Designing a nanobody against UPF0147 protein JW754_03795

A tryptophan, the only one in UPF0147 protein JW754_03795, stands out on the helical surface that this nanobody targets.

Target sequence: MTDKVKEAIELLEGILNDRGVPRNIKSSIEESMSTLNDPEESENVKLSTVISILDDASNDPNISLYARTKMWDVVSKLEELNR

Starting nanobody: QVKLQQSGGGLVQPGGSLRLSCAASESNENVLGMGWYRQAPGNQRELVATIADSGETLYADSVKGRFTISRDNAKNTVYLQMNNLEPGDTAVYYCNLIRRTEGGRIRRYWGQGTQVTVSS

Backbone model:
């Protein structure tokens, strides 16, 4: 497990533990965690896939501004890692 | 490329007020929201306030009732009115802008930072 993948997992765990984030978003995060833990995927594919999943989740018009801001913060950090 | 130019800030006594401004170089390019974060020495950057494209606002608990975020859509500028400032508000304040690119990706842009110091 690379340092980048470990950091991504920590960021996603922060979302999972946040009571202000709705269950459907947490389900998307759990899907992302499965991708990060897949031993058959490369680091770049893992990070890009997780970013894509979270970008799509943030498009839900029913998400509160709190949850969207949380998602935007995490996506931004993942984009920095994936550079 | 979006560039954010901040103005305002400075030194103020406890109980004072300041108004921060942040102008984006580009307007009407799928902006999802703008906001303010702050960072004190030794701390992580933290959210202060966000205003969404819908006009909905969000504030950190520590600033509710004292700070007001607003946006001038014609100028693509966001403002932070800070009242009843406390020494704990001392930090570098960063504005940010979130947009969706034509490729559907979310991109965040940061201003250069503005020092706010609250001291007697």
């Amino acid at each position: 497990m690379t340092d980048k993948v470990k950091e991504a997992i920590e960021l996603l765990e922060g979302i999972l533990n946040d009571r202000g984030v709705p269950r459907n978003i947490k389900s998307s995060i759990e899907e992302s965690m499965s991708t990060l833990n897949d031993p058959e995927e490369s680091e770049n594919v893992k990070l890009s896939t997780v970013i894509s999943i979270l970008d799509d989740a943030s498009n839900d018009p029913n998400i509160s501004l709190y949850a969207r801001t949380k998602m935007w913060d995490v996506v931004s950090k993942l984009e920095e890692l994936n550079r | 490329q979006v560039k954010l130019q901040q103005s305002g800030g400075g030194l103020v006594q406890p109980g004072g007020s300041l108004r921060l401004s942040c102008a984006a170089s580009e307007s009407n390019e799928n902006v999802l929201g703008m906001g303010w974060y702050r960072q004190a020495p030794g701390n992580q950057r933290e959210l202060v306030a966000t205003i969404a494209d819908s006009g909905e606002t969000l504030y950190a608990d520590s600033v509710k009732g004292r700070f007001t975020i607003s946006r001038d859509n014609a100028k693509n500028t966001v403002y932070l009115q800070m009242n009843n400032l406390e020494p704990g508000d001392t930090a570098v304040y960063y504005c940010n802008l979130i947009r969706r690119t034509e490729g559907g990706r979310i991109r965040r842009y940061w201003g250069q930072g503005t020092q706010v110091t609250v001291s007697s």

Numbering is sequential along each chain, with no antibody scheme. At the start, the target's W72 meets binder residues L32 of loop CDR1 and I98, I106 and R108 of CDR3. CDR2 covers the target's L65 and Y66, while CDR3 arginines pair with its D55, D73 and E79.

Nothing here was measured: structures and outcomes alike are computed predictions. Each variant is compared with its parent, the best design so far.

1. T50I changes a CDR2 threonine that rests against the target's L65. The substitution does not appreciably alter the predicted association. Isoleucine keeps the contact, suggesting that the hydroxyl is dispensable and that extra nonpolar bulk adds little. The parent stays.

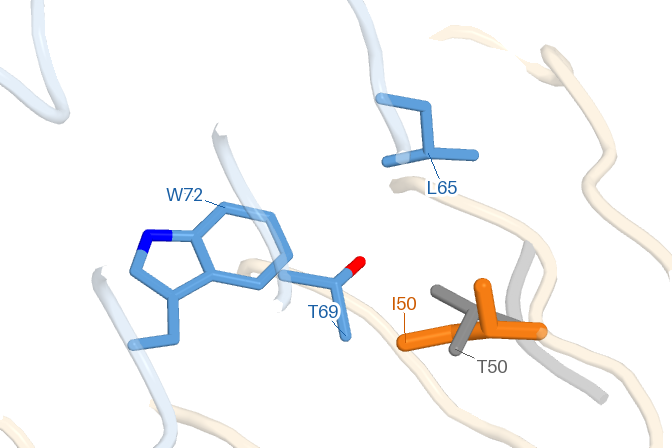
T50I beside target L65, T69 and W72, with the old side chain gray, the new one orange and target residues blue. These views use one predicted model apiece and draw its polar contacts as dashes; some don't hold up in repeat predictions, and the text doesn't count them.

2. L32Y and R105F put aromatic rings in place of a leucine touching the target's W72 and an arginine paired with its D55. This variant is predicted to bind less tightly than the parent and is dropped. No reliable pose emerges, so crowding at the tryptophan and loss of the charge pair are only possibilities.

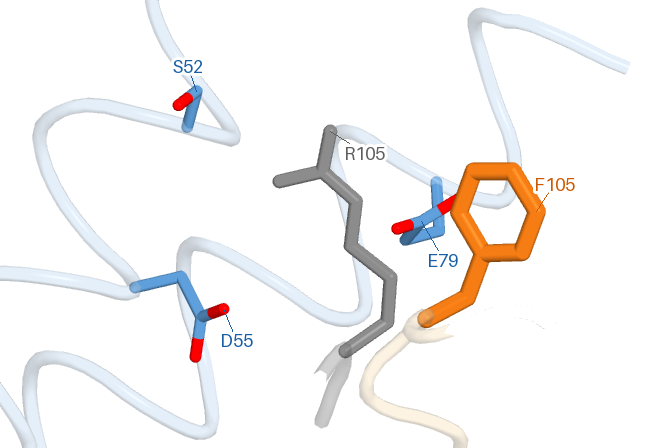
R105F with target S52, D55 and E79.

3. R105D and R108P remove two CDR3 arginines, the first paired with target D55, the second paired with D73 and lying against W72 and S76. Predicted affinity is about the same, and neither is kept. D105 sits near the like-charged target E79 but pairs with R83, and P108 touches S76. Binder R100 takes over D55, which may offset the losses.

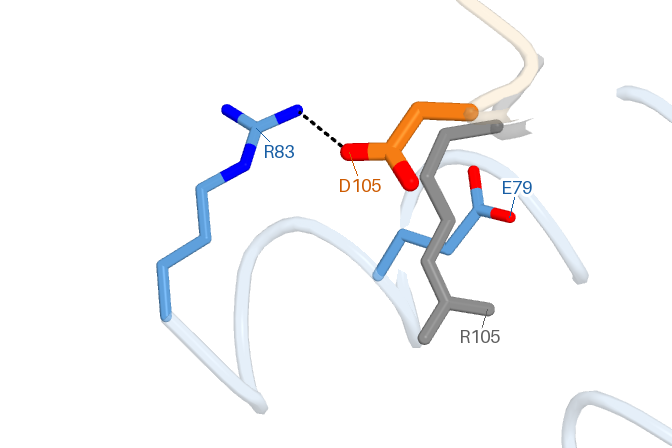
R105D with target E79 and R83, the old binder laid onto the new pose.

4. T57S alters a CDR2 residue that only grazes target L65, while I106P replaces a CDR3 contact with W72. The variant underperforms the parent in the prediction and is discarded. Its placement is uncertain, so contacts offer no explanation.

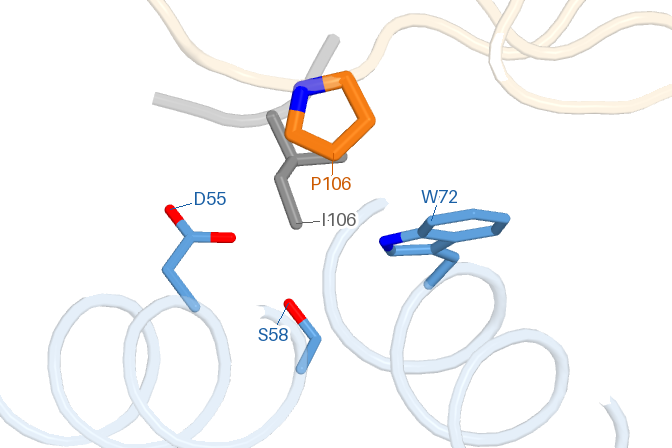
I106P with target D55, S58 and W72.

5. R100Y replaces a hydrogen-bond partner of target N59, and R108E reverses the charge facing D73. The predicted result is a far worse binder, without a dependable pose, and the parent stays. Repulsion between glutamate and this acidic surface is plausible, but the two substitutions cannot be separated.

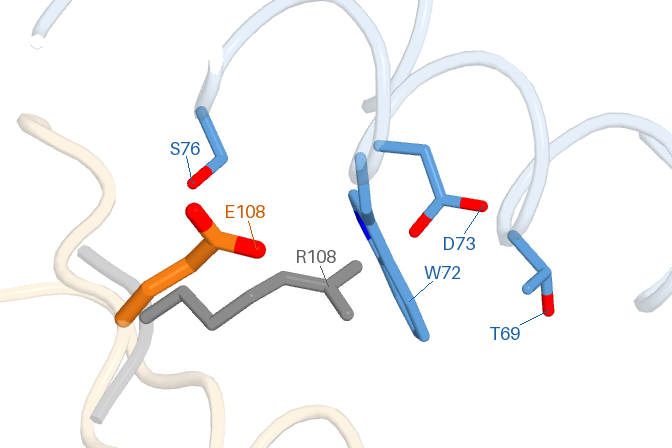
R108E with target T69, W72, D73 and S76, the variant laid onto the parent's pose.

6. L32R and A52V change residues touching the target's W72 and L65, respectively. The variant is computed to perform on par with the parent and is not kept. R32 still lies against W72 and hydrogen-bonds to target N59, while V52 reaches both L65 and W72. These gains may be cancelled because R32 approaches the target's positive R68, which loses its salt bridge to binder E56.

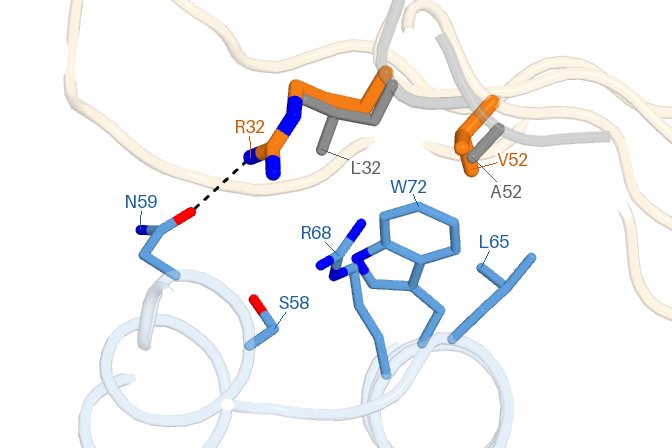
L32R and A52V with target S58, N59, L65, R68 and W72.

7. I98Y replaces a CDR3 isoleucine lying against target W72. It greatly strengthens the predicted association, and this variant becomes the parent. Y98 contacts both W72 and D73 and hydrogen-bonds to D73 in place of the binder's framework Y37. Tyrosine probably suits this spot because it offers a ring to the tryptophan and a hydroxyl to the neighbouring carboxylate. Binder R100 also replaces R105 as the partner of D55.

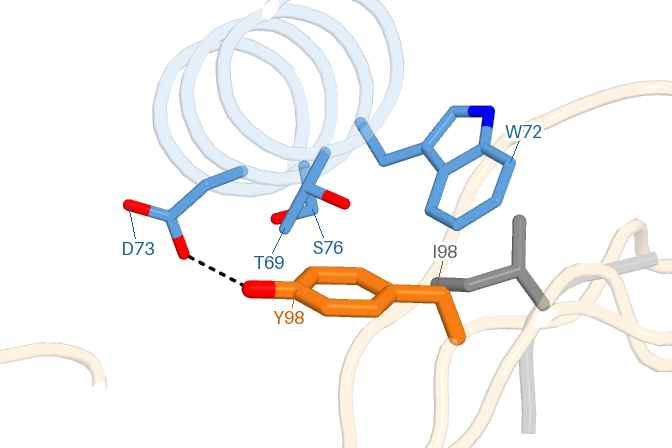
I98Y with target T69, W72, D73 and S76.

8. R108I removes an arginine that now pairs with target D73 and E80 and lies along S76 and the like-charged K77. The variant is expected to bind far less tightly and is dropped. I108 touches only S76, and binder Y98 loses its hydrogen bond to D73. A branched, nonpolar side chain may fit poorly in this polar patch and disturb the tyrosine.

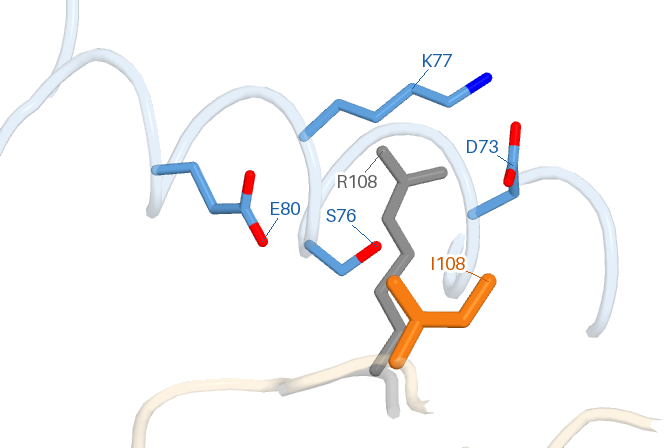
R108I with target D73, S76, K77 and E80.

9. L32V shortens a side chain touching target W72, and T50V swaps a hydroxyl for a methyl beside L65. Modelled affinity is lower, so the parent stays. Both valines keep those partners, but binder I106 loses target V75 and R108 leaves K77. The cost may lie in these indirect changes to CDR3.

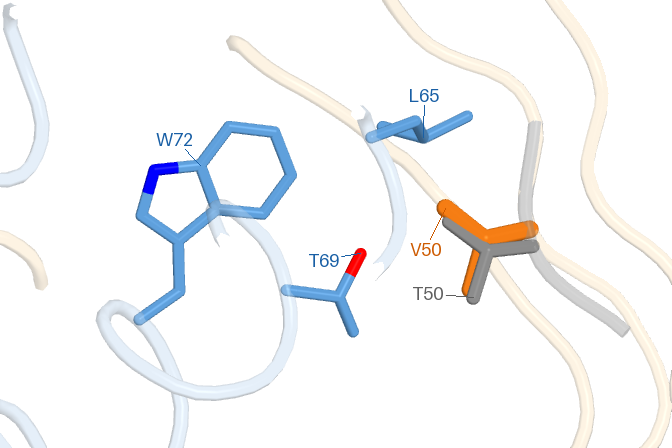
T50V with target L65, T69 and W72.

10. L58A trims a CDR2 leucine covering target L65 and Y66, and Y98I removes the tyrosine at W72 and D73. The variant roughly matches the parent in predicted binding and is not adopted. The hydrogen bond to D73 goes, but A58 keeps both partners and the binder's framework L47 gains target Y66 and T69. Since tyrosine alone helped so much, this repacking may be compensating for its loss.

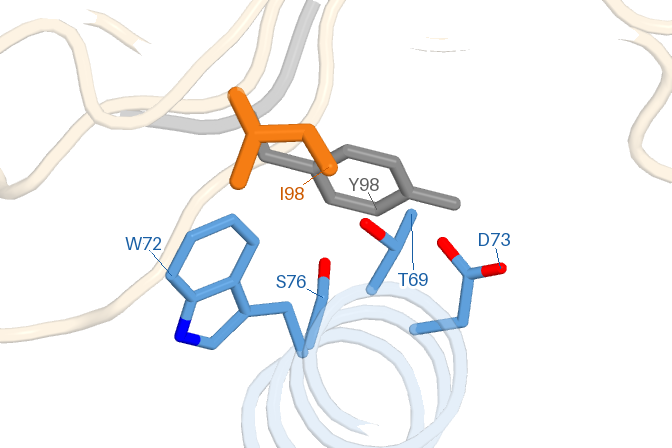
Y98I with target T69, W72, D73 and S76.

11. L32V and I106P alter two contacts with target W72, the latter also reaching V75. The prediction is essentially no change in binding, and the parent stays. V32 holds W72, P106 merely brushes target E79 and R83, and binder Y98 lets go of D73. New framework contacts, Y37 with target D73 and L47 with T69, may make up the difference.

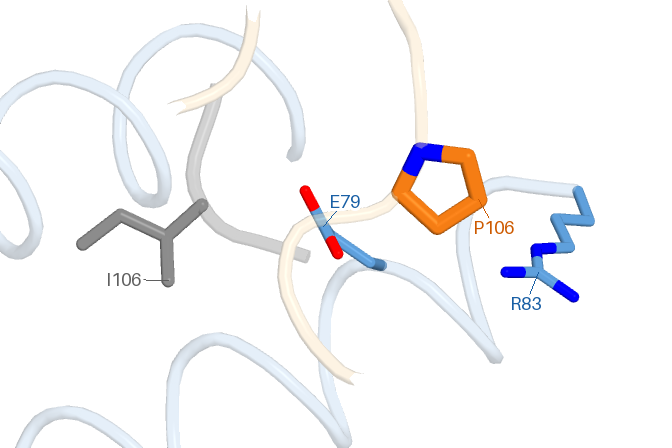
I106P with target E79 and R83, the old binder laid onto the new pose.

12. M34R changes a CDR1 residue with no steady target contact, and T50V changes the threonine against target L65. The variant is predicted to perform better and becomes the parent. V50 stays on L65, R34 finds no lasting partner on the target, and binder R105 loses a salt bridge to E79. Valine may suit its leucine neighbour, but the contacts do not explain the gain or show which substitution supplies it.

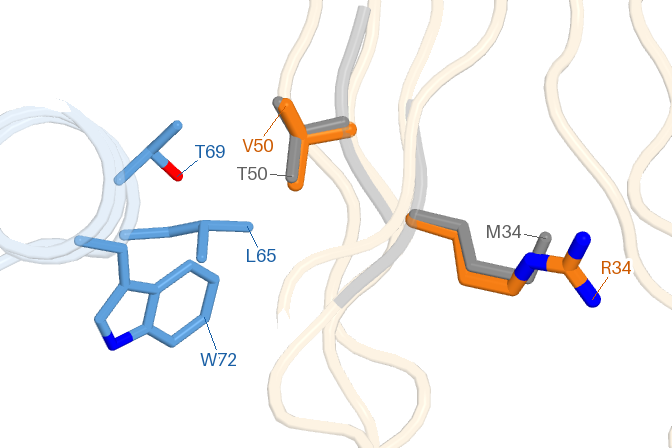
T50V and M34R with target L65, T69 and W72.

13. R108Y replaces the arginine that bridges target D73 and E80. It weakens the modelled association and is not kept. Y108 lies along S76 and K77 and hydrogen-bonds to E80. Perhaps a bulky residue is worthwhile here only when it brings salt bridges.

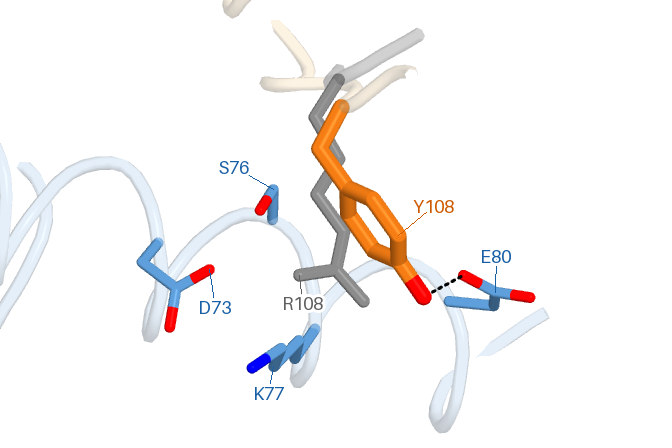
R108Y with target D73, S76, K77 and E80.

14. R105K changes an arginine resting on target E79, and R108S shrinks the one paired with D73 and E80. Predicted affinity is higher, and both are carried forward. K105 forms a salt bridge with E79, while S108 hydrogen-bonds to target S76 and places no positive charge near K77. A small polar residue may fit where isoleucine and tyrosine do not, though the lysine could equally account for the gain.

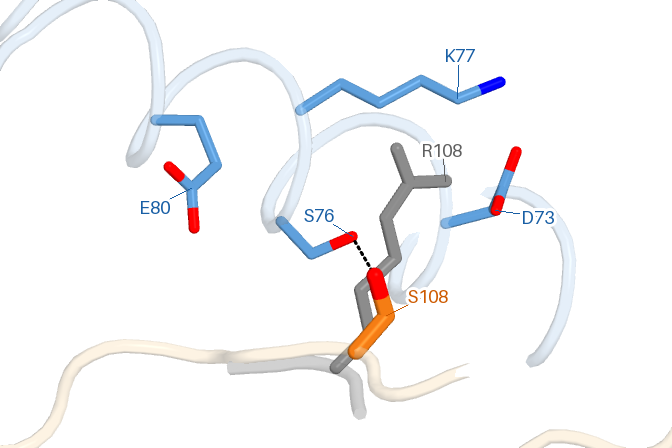
R108S with target D73, S76, K77 and E80.

15. T57N changes the CDR2 threonine that skims target L65. This variant is expected to bind about as tightly as the parent, which stays. Asparagine makes the same marginal contact, probably too little to matter.

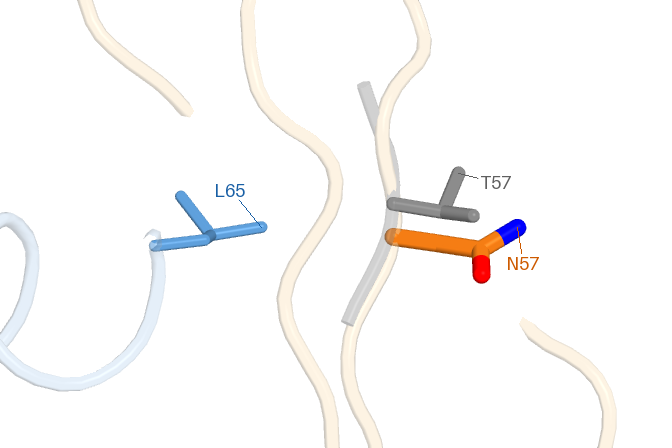
T57N beside target L65.

16. L32G removes a side chain from target W72, and L58I reshapes the leucine over L65 and Y66. The variant falls far short of the parent in the prediction and is dropped. I58 keeps both partners, whereas G32 trades W72 for a backbone hydrogen bond to target R68. Binder V50, E56 and R100 lose their links to T69, R68 and N59, respectively. Glycine's missing bulk and added flexibility are the likelier cause, though it is not tested alone.

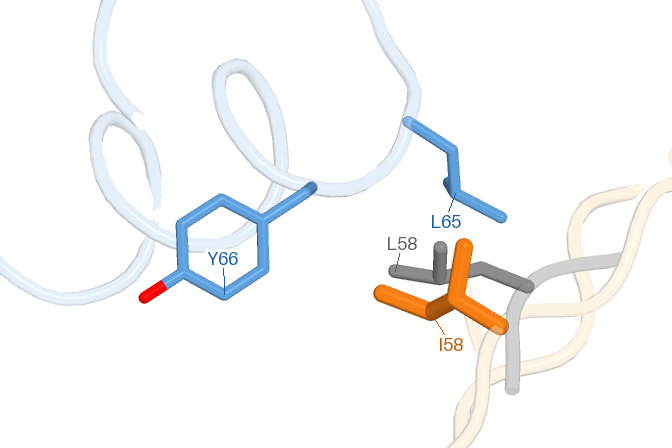
L58I with target L65 and Y66.

17. T57I puts a nonpolar residue in place of the threonine at the fringe of target L65. Computed binding is essentially unchanged, and threonine is retained. Isoleucine scarcely reaches L65 either, and binder V50 loses target T69. Position 57 appears to contribute little.

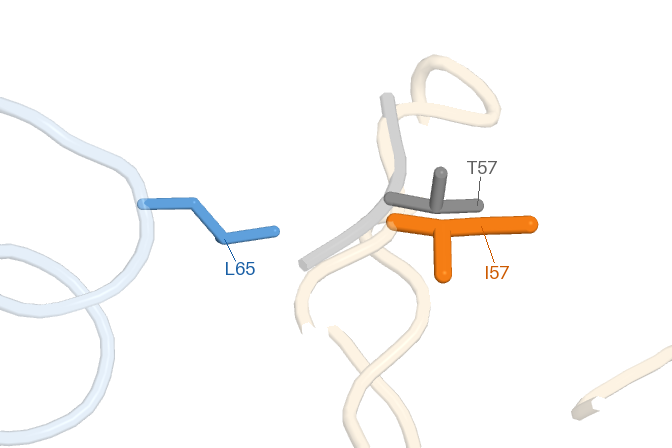
T57I beside target L65.

18. I106A cuts back the CDR3 isoleucine lying on target W72 and V75. The variant is predicted to perform far worse and is discarded. The pose shifts, A106 only grazes target D55 and E79, and binder Y98 loses its hold on D73. Isoleucine probably helps seat the loop. Proline loses the same packing at no net cost in variant 11, perhaps because binder Y37 takes over D73 there.

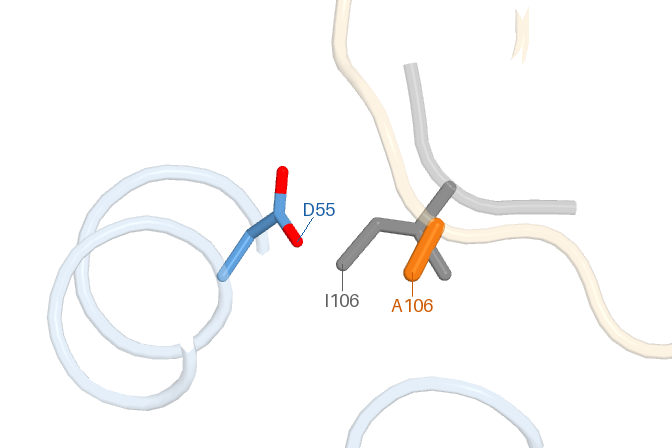
I106A with target D55, the old binder laid onto the new pose.

The best design is variant 14, which carries M34R, T50V, I98Y, R105K and R108S. It is predicted to bind far better than the start, with a confidently modelled interface.

Final sequence: QVKLQQSGGGLVQPGGSLRLSCAASESNENVLGRGWYRQAPGNQRELVAVIADSGETLYADSVKGRFTISRDNAKNTVYLQMNNLEPGDTAVYYCNLYRRTEGGKIRSYWGQGTQVTVSS

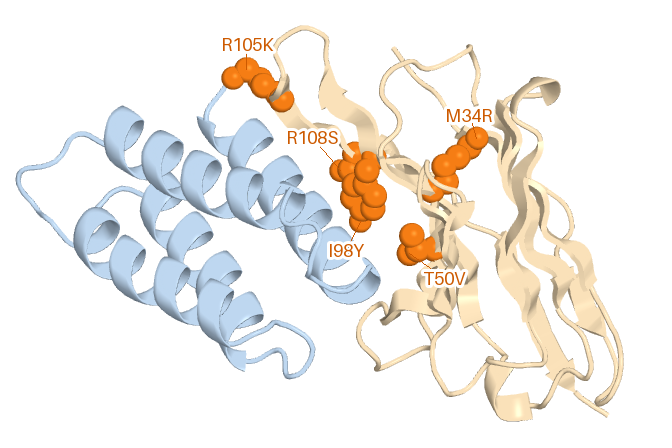
The final complex, with the target pale blue, the binder pale orange and side chains that differ from the start as orange spheres.

The predictions favor a binder that surrounds the target's W72 with L32, Y98 and I106. Tyrosine at 98, which also hydrogen-bonds to target D73, is the only gain traced to a single substitution. Nonpolar binder residues at 47, 50, 52 and 58 cover the target's L65 and Y66, while position 57 tolerates polar and nonpolar side chains alike.

Around this core, the favored design uses complementary charges: binder E56 with target R68, R100 with D55, and K105 with E79. Position 108 does best with a salt-bridging arginine or, alongside K105, a small hydrogen-bonding serine. The predictions argue against isoleucine or tyrosine at 108 and alanine at 106. Less certainly, because each comes with a second substitution, they also disfavor glutamate at 108 and glycine or tyrosine at 32.